Q: A phenylalanine on a helix of the putative monooxygenase YcnE marks this site, with a strand edge and several lysines nearby.

The target sequence is: MVTLIARLPIVEGRMDEALAAFKALMPEVAKEEGTVLYSLNVEKGNPNTLVVVEQYRDKESLKFHSSTPYLKEFFEKSASFTSGKTEIVIMEEISGV

The starting minibinder is: DRAREIVEEVMENLSNPEDIKEYMKGLDPNDPEDLQIWFLLMIILISDNSDEEIKEIVDWFFN

This is the structural model for those sequences.
Amino acid sequence: MVTLIARLPIVEGRMDEALAAFKALMPEVAKEEGTVLYSLNVEKGNPNTLVVVEQYRDKESLKFHSSTPYLKEFFEKSASFTSGKTEIVIMEEISGV
Amino acid sequence: DRAREIVEEVMENLSNPEDIKEYMKGLDPNDPEDLQIWFLLMIILISDNSDEEIKEIVDWFFN
């Protein structure tokens, strides 16, 4: 499986906008056959940092996710509520349960 | 692969974020291949990854 972590720094006072954008996105992601996990989290000790933990069955499943109009719409909205660069880490899973 | 060639050409020839954004405006949001290009170019724009890390991600994405 392919694991992706994205860490989004959120503008103080705009967390509600960020959460609304994810609320619009996540139901569409849930329909993706190859998306195994799409988990939205707040980082402990960093209340303005959202972390998405994502797992895809394979590379083609990530490519499908990346080629959707609802993901493009999310990224366009994100300019209004992100305060800096997004950290993105893509990993190959070695073992999982 | 059209998408791979376009992304690699942008990485080699467009270093200015504004030029990359201008290219992205010409992409067709109804074409899945253009959306893949858009996604990778957006990653280049928004992430703090190094150029080498981005090149490795692009190479991995298309291979």

How do they meet?

A: Binder W38, F39, M42 and I46, on helix 3, gather around that phenylalanine, target F75. Helix 4 lies against target K59, L62, K63 and I90. All structures and binding changes here are computed predictions, not observations.

Q: Is the binder substitution F61M harmful or helpful to the complex?

A: Neither; it is predicted to be roughly neutral, so the start remains the baseline. On helix 4, methionine keeps contact with target K63, trades S66 for L62 and loses a backbone hydrogen bond to K63.

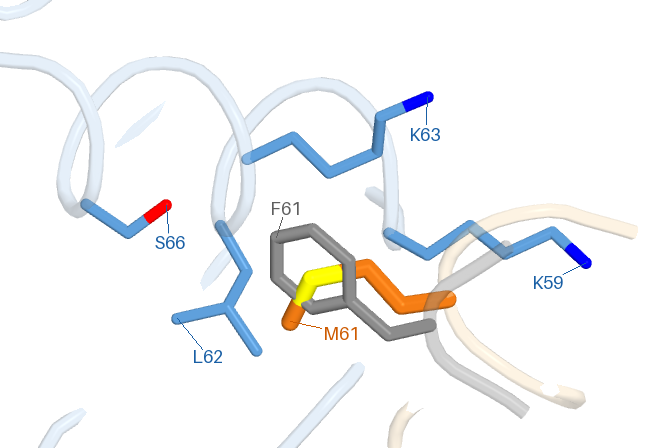
F61M beside target K59, L62, K63 and S66, with the old side chain gray, the new one orange and target residues blue. Here and below, any dashes link polar atoms that lie close in one sampled model; only those that persist from model to model count as bonds in the text.

Q: Does the N49L mutant bind less well than the baseline?

A: No, it is predicted to bind better, and becomes the baseline. This loop residue gives up a hydrogen bond to the backbone of target I88, which leucine only grazes, so these contacts don't explain the gain.

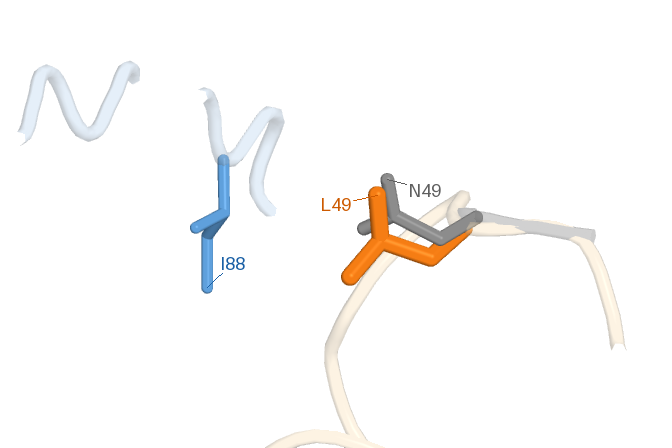
N49L beside target I88.

Q: Imagine the baseline with only F39A+F61W+N63H changed. How does its affinity compare?

A: Predicted affinity is lower, so the baseline stands. Alanine on helix 3 no longer reaches target L71 and F75, W61 loses target S66, and H63 loses the backbone hydrogen bond to target K59. Removing the F39 ring plausibly leaves a hollow, but no substitution is isolated.

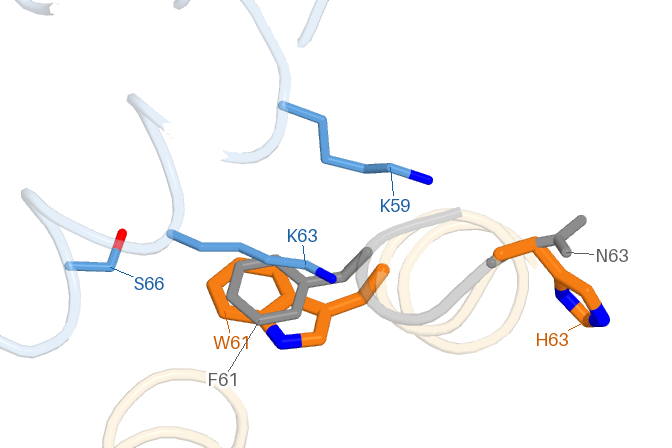
F61W+N63H beside target K59, K63 and S66.

Q: Does binding get worse or better with I46T+S47Y+D48L?

A: Far worse, by prediction, and the mutant is dropped with no reliable placement. In the baseline, binder I46 touches target F75, S47 touches target I88, and both I46 and D48 pair backbones with target T86. Any of the substitutions might upset that fit.

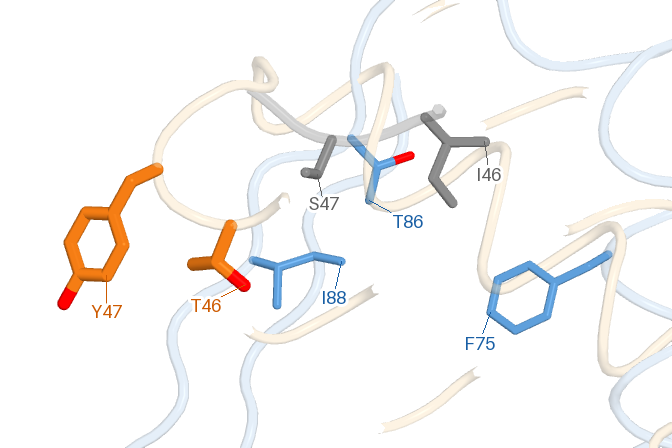
I46T+S47Y overlaid on the baseline pose, with target F75, T86 and I88.

Q: Does L35F+W38Y+D48E harm or help the complex?

A: It is predicted to harm it greatly and is discarded, its pose uncertain. Binder L35 normally nestles against target S67, T68, P69 and K72, and W38 against target K72, F75 and E76. Reshaping them may spoil the packing, though D48E could contribute.

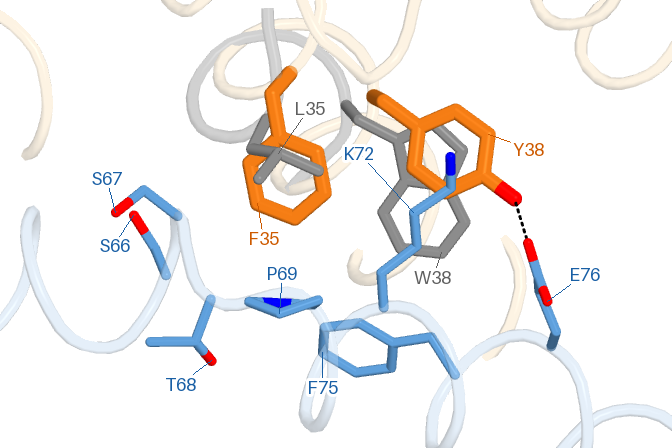
L35F+W38Y beside target S67, P69, K72, F75 and E76.

Q: Does W60H bind less well than the baseline?

A: Yes, far less well in the prediction, with no dependable pose, so W60 stays. This helix 4 tryptophan spans target V2, K59, L62 and I90, a largely hydrophobic patch that the smaller, more polar histidine probably cannot cover.

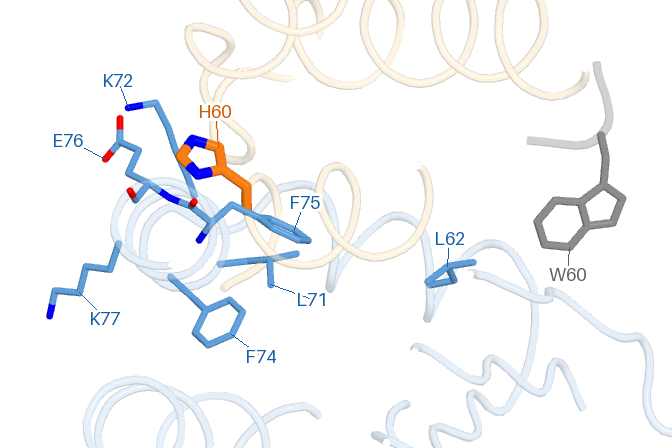
W60H overlaid on the baseline pose, with target L62, L71, F74 and F75.

Q: Suppose only S47T changes. How does affinity compare?

A: It is computed to be comparable, and the baseline is unchanged. Either loop residue rests on target I88. Binder W60 gains a hydrogen bond to target E92, while binder I43 loses target I88 and binder D48 loses its backbone bond to target T86.

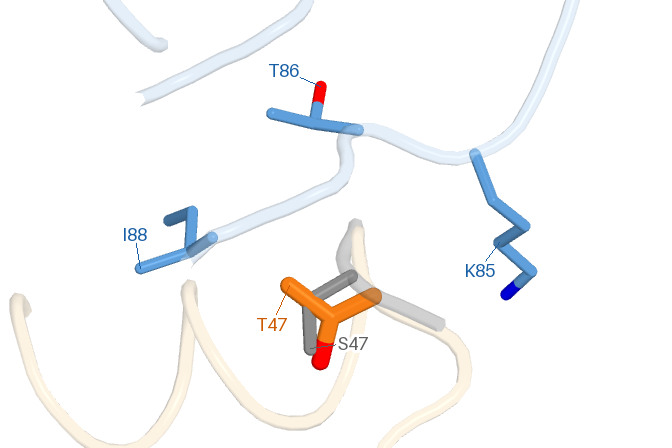
S47T beside target K85, T86 and I88.

Q: Is binding worse or better with Q36L+S47T?

A: Better, the prediction says, and both enter the baseline. On helix 3, Q36 touches target S67, whereas L36 lies against target K63, perhaps favoring the lysine's hydrocarbon stem. T47 stays on target I88. Since S47T alone is neutral, Q36L likely makes the difference, at least alongside T47.

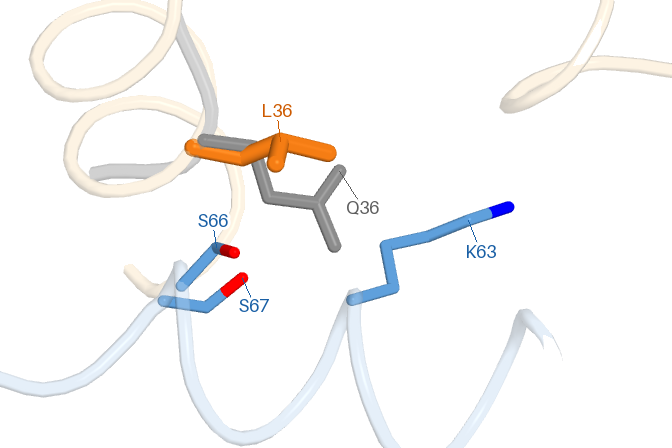
Q36L beside target K63, S66 and S67.

Q: On this baseline, is F61M harmful or helpful?

A: Helpful, as modelled, and it is kept. Both side chains touch target L62 and K63, and the backbone bond to K63 goes, so the contacts offer no clear reason. The substitution is neutral in the starting design; flexible methionine may fit better now that binder L36 also leans on target K63.

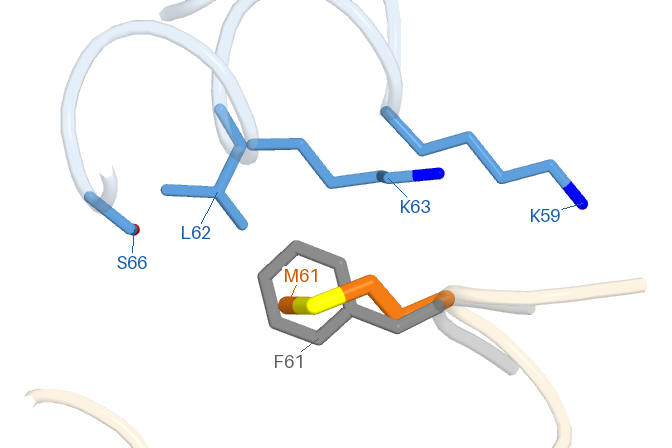
F61M beside target K59, L62, K63 and S66.

Q: Does the D48T mutant bind less well?

A: Yes, predicted binding is far weaker, and D48 stays. The loop aspartate lies against target K85, while the mutant cannot be placed with confidence. Threonine may lose a favorable charge or reshape the loop, though neither is established.

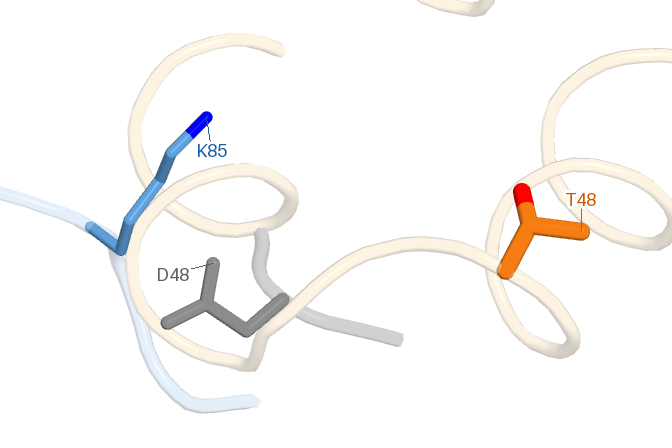
D48T overlaid on the baseline pose, with target K85.

Q: Picture the baseline with L45T alone. What happens to affinity?

A: It is expected to fall, so L45 remains. Both residues hydrogen-bond through the backbone to target K85, leaving the loss unexplained by contacts. Beta-branched threonine may suit helix 3 less well.

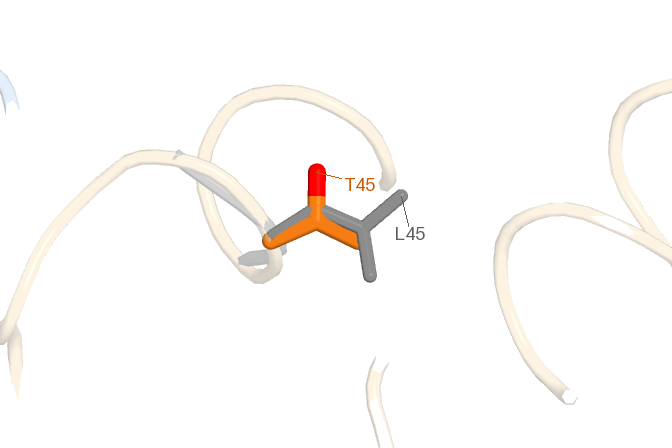
L45T, with no target residue near enough to draw.

Q: Does W60D+N63D make binding worse or better?

A: Far worse, as computed, with no trustworthy pose, and neither is kept. Binder W60 and N63 normally make backbone hydrogen bonds to target K59. Aspartates might suit that lysine, but cannot replace tryptophan's broad hydrophobic face. That reading agrees with W60H, although the pair isn't separated.

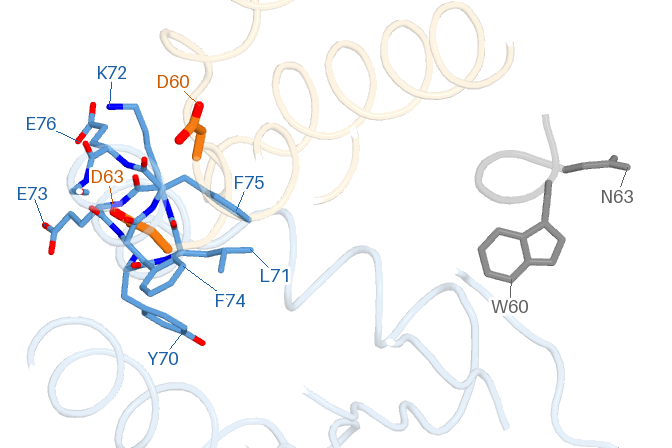
W60D+N63D overlaid on the baseline pose, with target Y70 through K77.

Q: Is I46Q harmful or helpful to the complex?

A: Very harmful, by prediction, so I46 stays. Glutamine preserves the backbone bond to target T86 but loses the packing against target F75 and T86. A polar amide seems poorly matched to the aromatic ring.

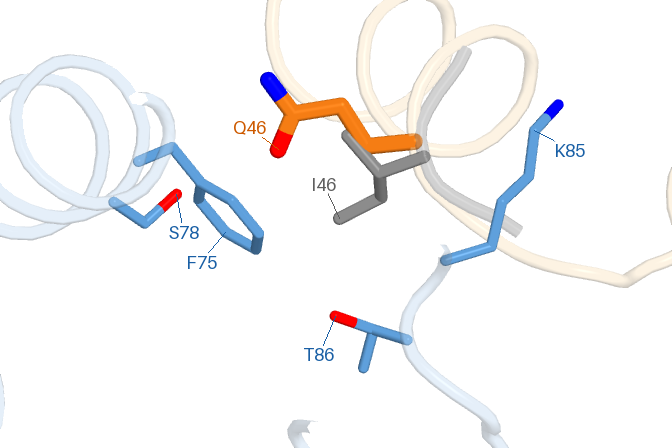
I46Q beside target F75, S78, K85 and T86.

Q: Does P17D+I46Q+D48T bind less well than the baseline?

A: Yes, it is modelled as weaker and is set aside. Q46 again loses target F75, while T48 touches target K85 and E87 and pairs backbones with T86. Binder position 17 makes no lasting contact. The penalty is milder than for I46Q or D48T alone, for reasons that are unclear.

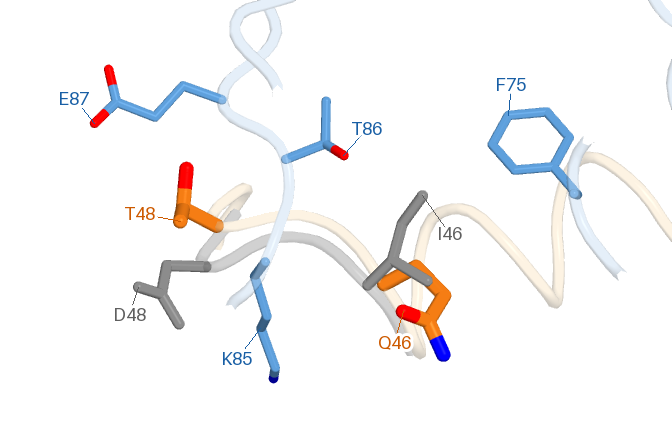
I46Q+D48T beside target F75, K85, T86 and E87.

Q: Imagine a mutant differing only by D1N+I6V+N63E. How does its affinity compare?

A: Predicted affinity is higher, making this the baseline. At the binder's C-terminus, E63 forms a salt bridge with target K59 in place of a backbone hydrogen bond. Binder positions 1 and 6 have no consistent target contact, so the charge pair is the likeliest cause, though it isn't isolated.

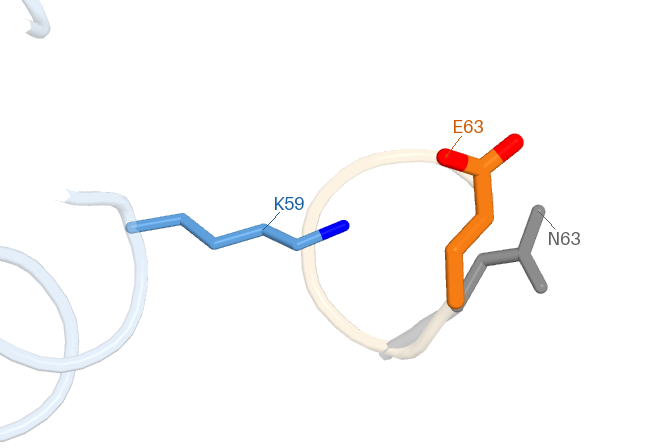
N63E beside target K59.

Q: With this baseline, does I46Q make binding worse or better?

A: Worse, according to the prediction, and it is not kept. The backbone bond to target T86 survives, but packing against F75 and T86 again disappears, suggesting that the hydrophobic side chain itself matters.

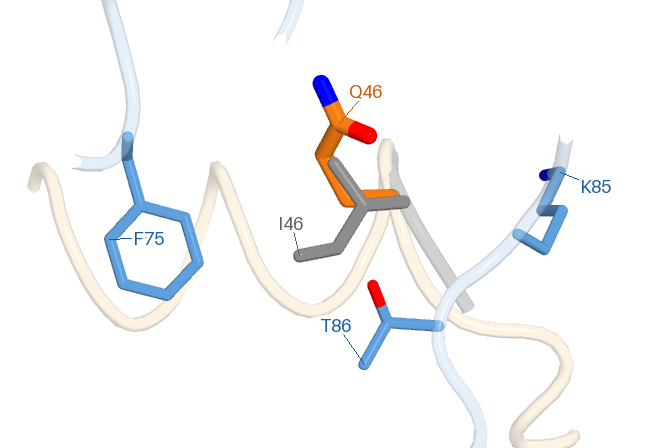
I46Q beside target F75, K85 and T86.

Q: Which design comes out best overall?

A: The one carrying D1N+I6V+Q36L+S47T+N49L+F61M+N63E, predicted to bind far better than the start, with a confidently modelled interface.

Its sequence is: NRAREVVEEVMENLSNPEDIKEYMKGLDPNDPEDLLIWFLLMIILITDLSDEEIKEIVDWMFE

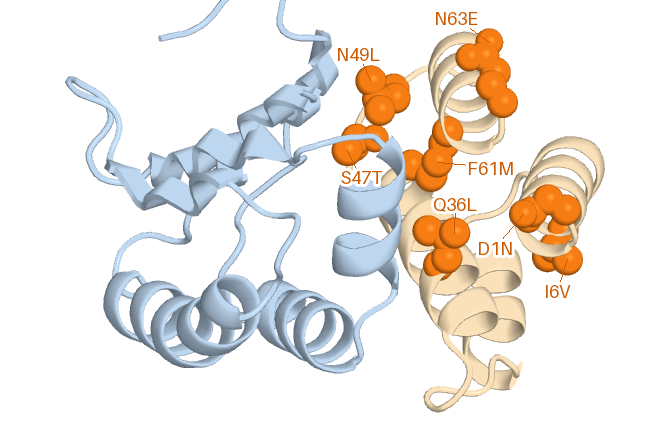
The final complex, with the target pale blue, the binder pale orange and side chains that differ from the start as orange spheres.

Q: What does this target want from a binder?

A: The predictions favor hydrophobic anchors: binder I46 against target F75, its backbone paired with T86, and a large aromatic, binder W60, across target V2, L62 and I90. Binder L35, W38 and F39 extend the packing, though their evidence comes from combined substitutions.

Around that core, they favor binder L36 and M61 by target K63, leucine at 49, and probably acidic residues at 48 and 63, facing target K85 and K59. They disfavor smaller polar replacements for binder W60, glutamine at 46, and threonine at 45 or 48.